Interviewer: The target is an HTH arsR-type domain-containing protein: MDKKQSIEAFAALSQETRLDVFRLLIKVGPEGMLAGEIGEHFAIKQNTMSANLAILNRAGLVRSQREGRAIRYFSDIDGVKGLLEFLLEDCCGGKPQLCQPVIASLACAC

The starting nanobody is: QVQLQESGGGLVQPGGSLRLSCAASGTSFRPRVLGWYRQAPGKERELVASIASSVMPHYAESVEGRFTISRDNVKNTLYLQMNSLKPEDTAMYYCRDFTQGSWGQGTQVTVSS

Computed backbone of the complex, before any changes:
Amino acid sequence: MDKKQSIEAFAALSQETRLDVFRLLIKVGPEGMLAGEIGEHFAIKQNTMSANLAILNRAGLVRSQREGRAIRYFSDIDGVKGLLEFLLEDCCGGKPQLCQPVIASLACAC
Amino acid sequence: QVQLQESGGGLVQPGGSLRLSCAASGTSFRPRVLGWYRQAPGKERELVASIASSVMPHYAESVEGRFTISRDNVKNTLYLQMNSLKPEDTAMYYCRDFTQGSWGQGTQVTVSS
């Protein structure tokens, strides 16, 4: 992920609804959620939710899969990985021991 | 097809508590997003709480901190623990499966002194 893509990812997450949706999809895991389920869960109109999901998708933070007439959304782990790698690229001024506590604290308990 | 049946409603004094249950039945279902709606007389049906998976609840502002939604996937049962009940919570409470769009028949909750 390059600088421009990373700025787009941060812009996509810099809104309360989109951040909540992204975190929801992370916690739901590999089964994902239908777009209709996501909108109803947050009590947000479907056209508004669809626009938010499109922004997250364009930013590489979620992916979608068609299921008949419905669309299922998932967190895009490769996009998250790319964003974190960009942020930490060449980190710590040549002192990797300063970054190790941050890296260790990111371990997922799932 | 999933069938939903609510129970646990009743008459309670202000400040009291009730626990609603919604039993889900059907041969081929696995609801992922379930929720509770309520409808007071003369008002539209409104979302009270929903839960995605077993760990992701969302609440209406009017009930946050007082109500707790949970589910038991082994028993296929959705719960709503209602504490610190107010007269404004008086309504017919409905269980809903967001995946299939199914509704239960409702259970009445009445909060009055």

Designer: All structures and outcomes here are computed predictions, not measurements.

Interviewer: Numbering sequentially along each chain, what about giving the binder serine in place of Arg30, asparagine in place of His58 and valine in place of Thr99?

Designer: Arg30 has no steady partner, His58 rests against target His41 and Phe42, and Thr99 hydrogen-bonds to target Glu37. Predicted affinity decreases sharply, with no reliable binding position. Valine cannot make threonine's hydrogen bond, but no mutation can be singled out.

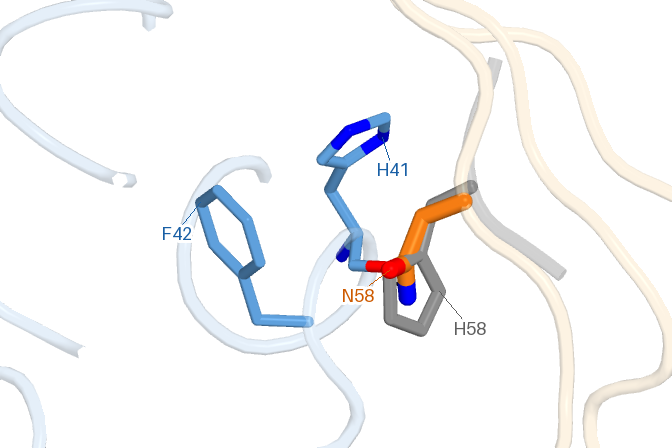
Asparagine (orange) in place of His58 (gray), beside target His41 and Phe42 (blue). Throughout, dashed lines are the polar contacts of just the one model drawn; a bond that most other predictions lack is treated as absent in the text.

Interviewer: Isoleucine in place of Ser28?

Designer: This CDR1 serine makes no lasting target contact. The mutant ranks higher and becomes the running best. Isoleucine makes none either, but binder Met56 gains a backbone hydrogen bond to target His41, suggesting an indirect effect.

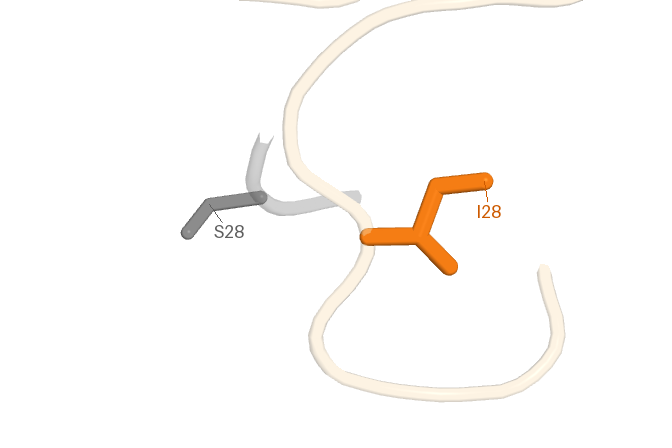
Isoleucine in place of Ser28, with no target residue nearby.

Interviewer: Threonine in place of Pro57?

Designer: Pro57, in CDR2, grazes target His41. The mutation is predicted to be damaging, leaving the placement uncertain. Proline's rigidity may help shape the loop.

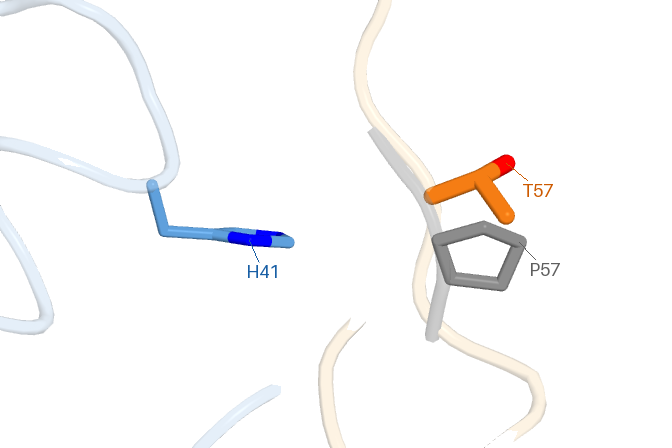
Threonine in place of Pro57, near target His41.

Interviewer: Lysine in place of Arg30, isoleucine in place of Val33 and glycine in place of Ser50?

Designer: Arg30 now pairs with target Glu67 and lies against target Arg72. Val33 touches target Glu37, and Ser50 hydrogen-bonds to target His41. This mutant ranks far lower and has no dependable fit. Losing serine's hydroxyl is one possible cause.

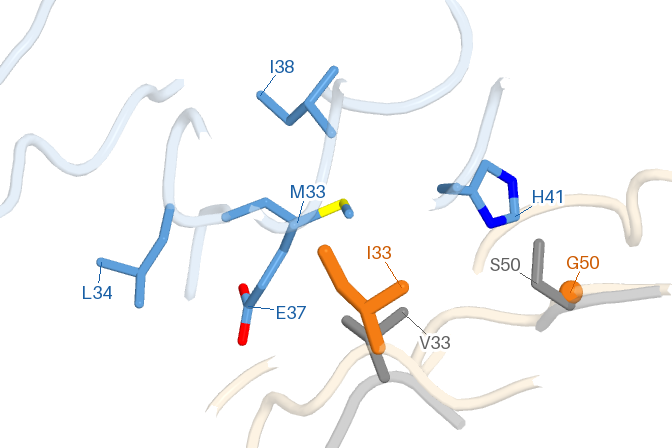
Isoleucine in place of Val33 and glycine in place of Ser50, overlaid on the earlier complex near target Glu37 and His41.

Interviewer: Threonine in place of Ala52?

Designer: Ala52, in CDR2, nestles against target Met33. Predicted affinity decreases steeply, and no convincing complex forms. The branched side chain may not fit with its present neighbours.

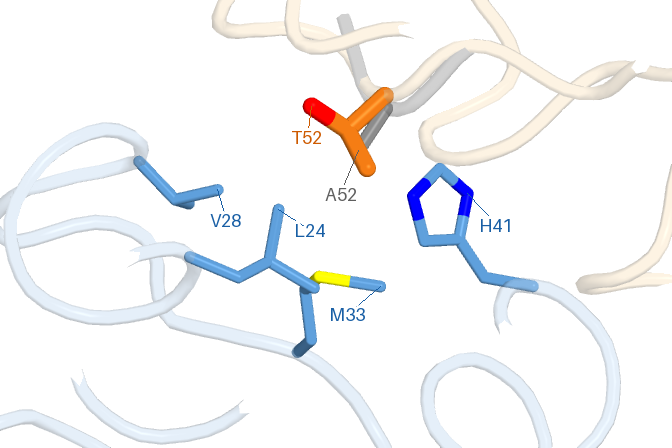
Threonine in place of Ala52, overlaid on the earlier complex near target Met33 and His41.

Interviewer: Asparagine in place of Ser50?

Designer: Ser50 hydrogen-bonds to both the backbone and ring of target His41. The mutation is predicted to be very damaging, with no settled placement. The longer amide probably cannot copy serine's geometry.

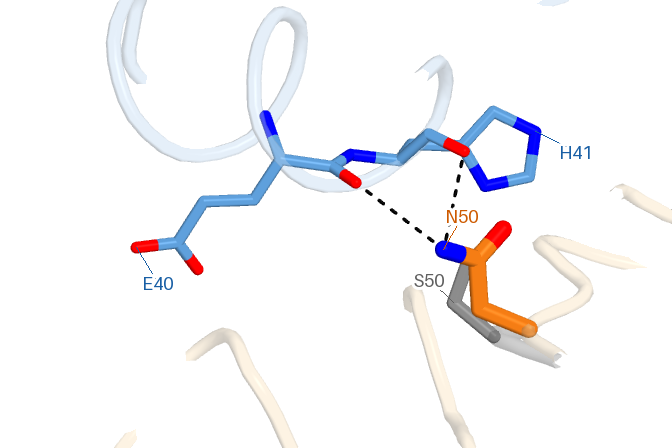
Asparagine in place of Ser50, beside target Glu40 and His41.

Interviewer: Isoleucine in place of Met56?

Designer: Met56 lies against target Leu24 and Lys27, and its backbone bonds to target His41. The mutation is predicted to be tolerated, ranking about level, so the running best stays. Isoleucine also reaches target Val28, but the backbone bond and some packing elsewhere disappear, perhaps offsetting the gain.

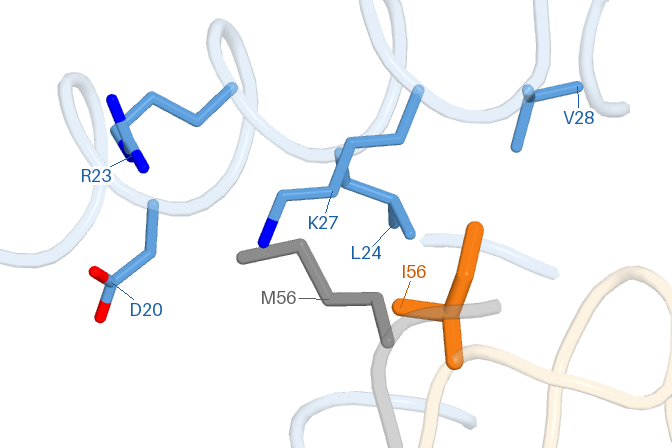
Isoleucine in place of Met56, near target Leu24, Lys27 and Val28.

Interviewer: Threonine in place of Ala52, isoleucine in place of Met56 and glycine in place of Phe98, together?

Designer: The first two cover target Met33, Leu24 and Lys27, while Phe98, in CDR3, leans on target Glu40 and His41. Predicted affinity increases, making this the running best. The binder shifts: Thr52 touches target Met33 and His41, Ile56 adds target Val28, and Gly98 only brushes target Glu40. Binder Arg32 gains a salt bridge to target Glu37 as Thr99 loses its hydrogen bond there. Removing the phenyl ring may let threonine fit, though glycine's contribution is not isolated.

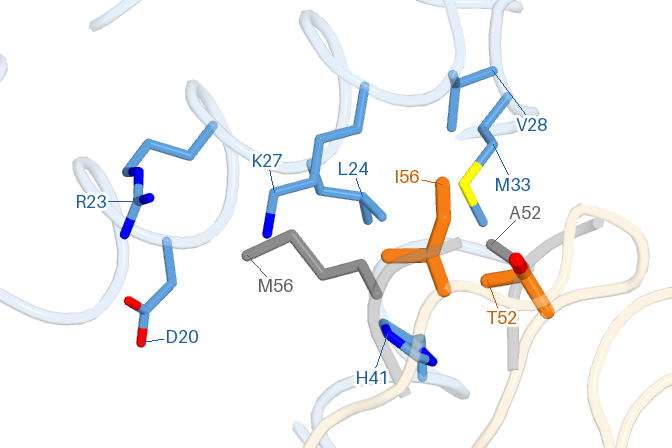
Isoleucine in place of Met56 and threonine in place of Ala52, near target Leu24, Val28, Met33 and His41.

Interviewer: Asparagine in place of Val33?

Designer: Val33, in CDR1, now sits against target Glu37, Glu40 and His41. The mutant ranks much lower, without a credible docking position. This spot probably favors nonpolar packing, despite the charged neighbours.

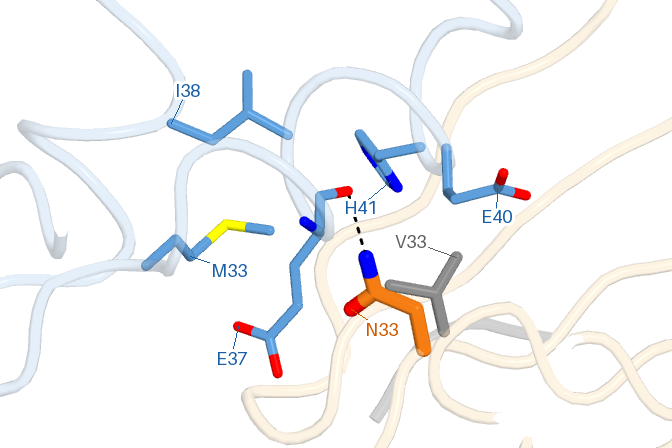
Asparagine in place of Val33, near target Glu37, Glu40 and His41.

Interviewer: Lysine in place of Ser50?

Designer: Serine still hugs and hydrogen-bonds to target His41. Predicted affinity decreases greatly, and the placement becomes unreliable. Lysine is probably too long.

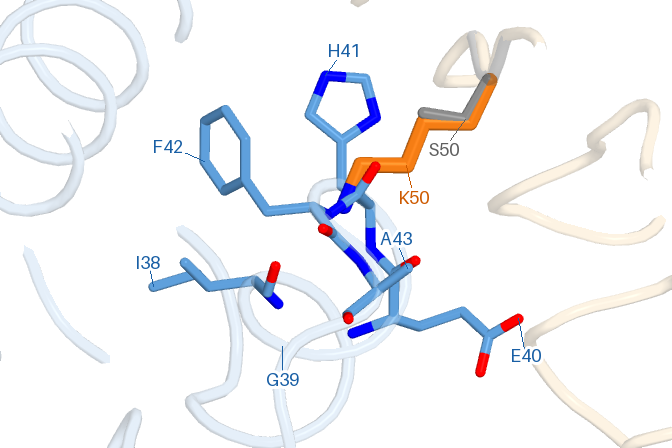
Lysine in place of Ser50, overlaid on the earlier complex near target Glu40, His41 and Phe42.

Interviewer: Histidine in place of Arg32, arginine in place of Ser50 and phenylalanine in place of Ile51?

Designer: Arg32 pairs with target Glu37, Ser50 bonds to target His41, and Ile51 skims that histidine. The combination is predicted to be severely damaging, with no clear fit. Crowding at position 50 is plausible, but the others may contribute.

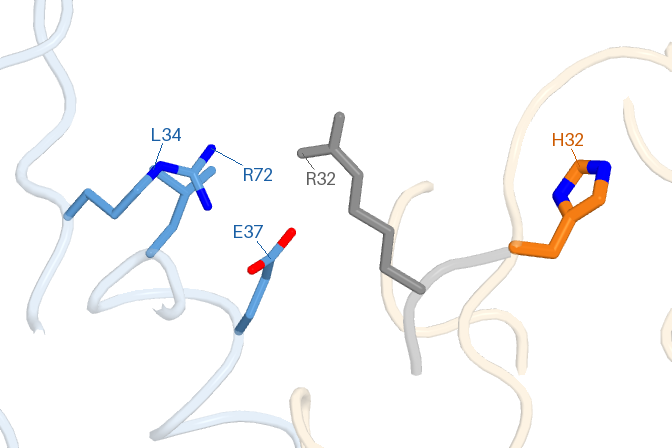
Histidine in place of Arg32, overlaid on the earlier complex near target Glu37 and Arg72.

Interviewer: Aspartate in place of Ser50?

Designer: That replaces the hydroxyl bonded to target His41. The mutant ranks far lower and finds no trustworthy position. Aspartate cannot normally donate a side-chain hydrogen bond, and nearby target Glu40 may repel it.

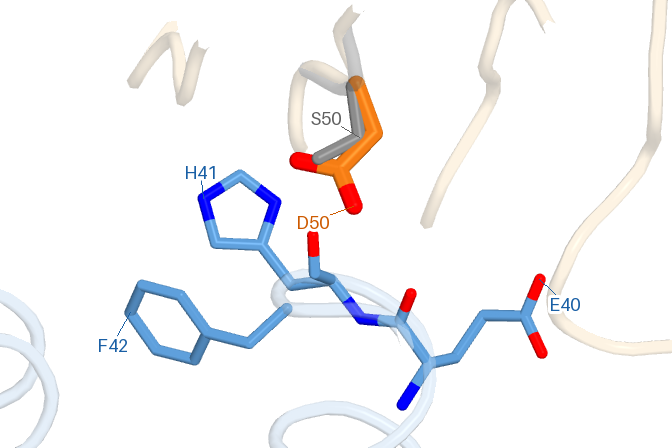
Aspartate in place of Ser50, overlaid on the earlier complex near target Glu40 and His41.

Interviewer: Histidine in place of Ile51?

Designer: Ile51 makes only glancing contact with target His41. Predicted affinity decreases markedly. Histidine keeps that contact, but binder Arg32 loses target Glu37. Isoleucine may support the binder's own fold; the contacts alone leave the drop unexplained.

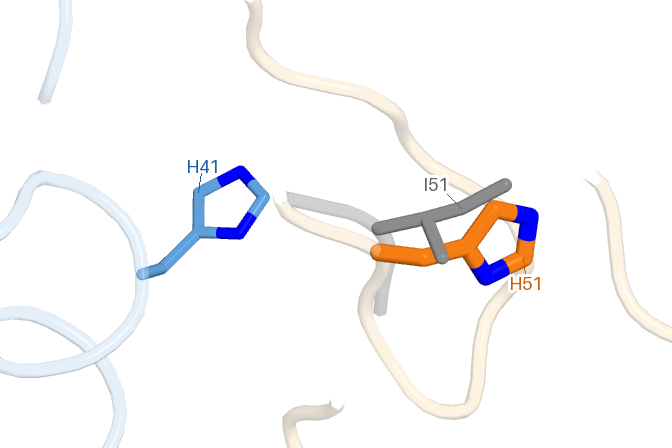
Histidine in place of Ile51, near target His41.

Interviewer: Proline in place of Ser50, serine in place of Ile56 and aspartate in place of His58?

Designer: Ser50 bonds to target His41, Ile56 covers target Leu24, Lys27 and Val28, and His58 meets target His41 and Phe42. The set is predicted to be highly damaging, and no dependable complex emerges. Hydrogen bonding and packing probably suffer together.

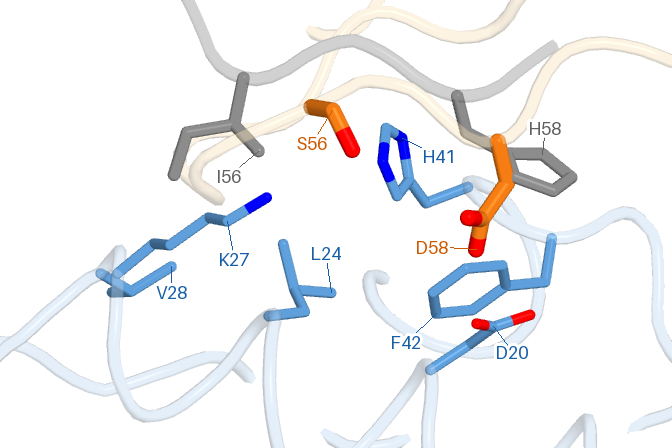
Aspartate in place of His58 and serine in place of Ile56, overlaid on the earlier complex near target Leu24 and Phe42.

Interviewer: Alanine in place of Thr52, methionine in place of Ile56 and asparagine in place of His58?

Designer: Thr52 touches target Met33 and His41, Ile56 the patch around target Leu24, and His58 target His41 and Phe42. This ranks much lower. Ala52 keeps both partners, Met56 trades target Lys27 and Val28 for Phe42, and Asn58 bonds to the target's His41 backbone but leaves Phe42. Binder Ser50 loses its bond to that backbone, and framework Leu47 loses target Ala43. The new contacts apparently fail to compensate.

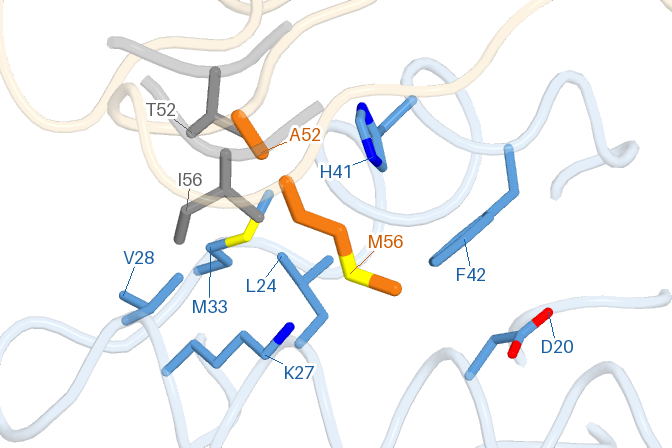
Methionine in place of Ile56 and alanine in place of Thr52, near target Leu24, Met33, His41 and Phe42.

Interviewer: Proline in place of Ile51?

Designer: Isoleucine hardly reaches target His41. Predicted affinity decreases heavily, with no settled fit. Proline may distort the backbone beside binder Ser50.

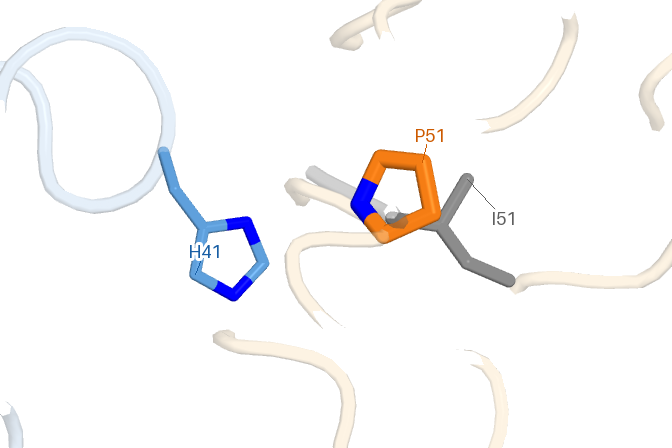
Proline in place of Ile51, overlaid on the earlier complex near target His41.

Interviewer: Asparagine in place of Ser50, on the current running best?

Designer: Serine holds target His41 by backbone and ring. The mutant ranks lower. Asparagine bonds to the backbone of target Glu40 and His41 but loses the ring bond, and binder Val33 parts from target Glu37 and His41. The extra bulk may push the surfaces apart.

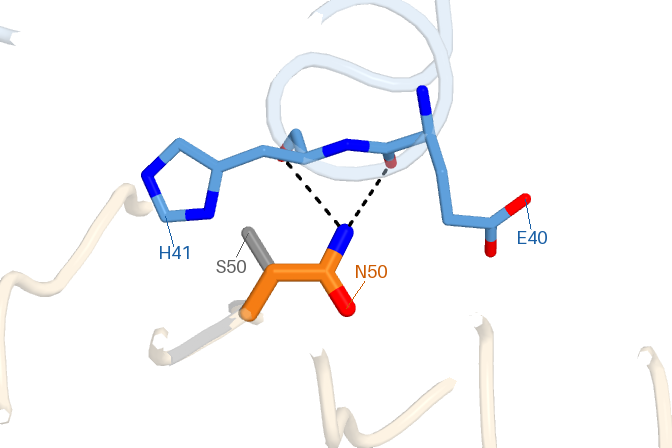
Asparagine in place of Ser50, beside target Glu40 and His41.

Interviewer: Lysine in place of Arg32, arginine in place of His58 and serine in place of Gly98?

Designer: Arg32 pairs with target Glu37, His58 lies on target His41 and Phe42, and Gly98 grazes target Glu40. Together they are predicted to be very damaging, leaving the placement unresolved. Losing histidine's ring may matter, though the causes cannot be separated.

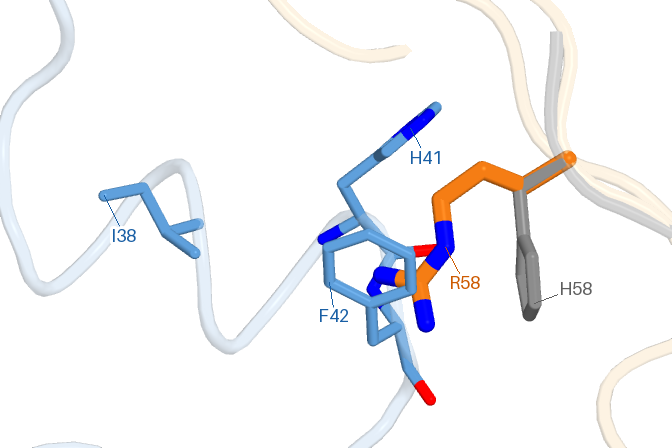
Arginine in place of His58, overlaid on the earlier complex near target His41 and Phe42.

Interviewer: Glycine in place of Arg32?

Designer: Arg32 forms a salt bridge with target Glu37 but sits near positively charged target Arg72. The mutation is predicted to be advantageous and gives a new running best. Glycine scarcely touches target Glu37. Relief from repulsion, or added loop flexibility, may outweigh the lost bridge.

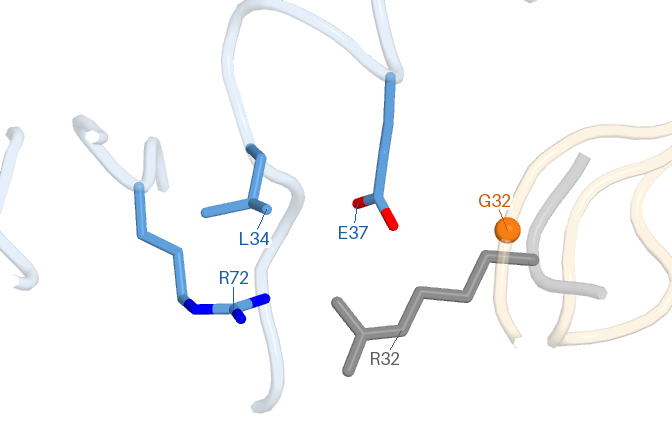
Glycine in place of Arg32, near target Leu34, Glu37 and Arg72.

Interviewer: Which design is best overall?

Designer: That one, carrying Ile28, Gly32, Thr52, Ile56 and Gly98. It ranks far higher than the start, with a moderately confident predicted interface. Its sequence is: QVQLQESGGGLVQPGGSLRLSCAASGTIFRPGVLGWYRQAPGKERELVASITSSVIPHYAESVEGRFTISRDNVKNTLYLQMNSLKPEDTAMYYCRDGTQGSWGQGTQVTVSS

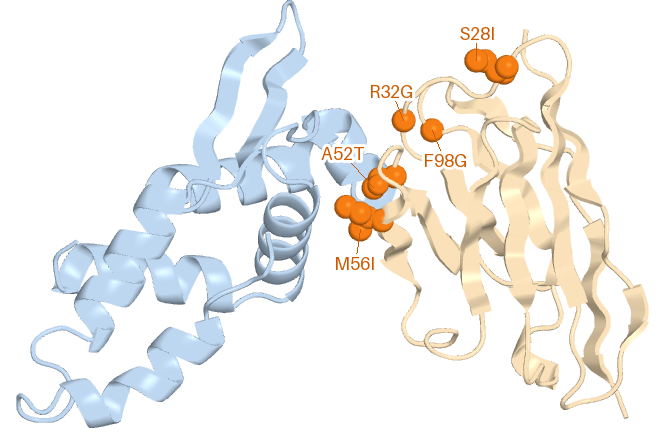
The final complex, with the target pale blue, the binder pale orange and changed side chains as orange spheres.

Interviewer: What does this target want from a binder?

Designer: The predictions favor close packing around target His41, at the end of a helix. On the binder, that means serine's small hydroxyl at 50, nonpolar valine at 33 and probably histidine's ring at 58, reaching target Phe42. A hydrophobic side chain at 56 covers target Leu24, Lys27 and Val28. Thr52 meets target Met33, but is favored only in combination with Ile56 and Gly98. In the binder's framework and CDR3, Leu47 lies against target Phe42 and Ala43, and Arg96 pairs with target Glu40, though neither is varied.

The predictions also favor keeping binder Ile51 and Pro57 despite their slight contacts, and glycine over arginine at 32, near target Arg72. They argue against larger or charged residues at 50, a polar amide at 33, and histidine or proline at 51.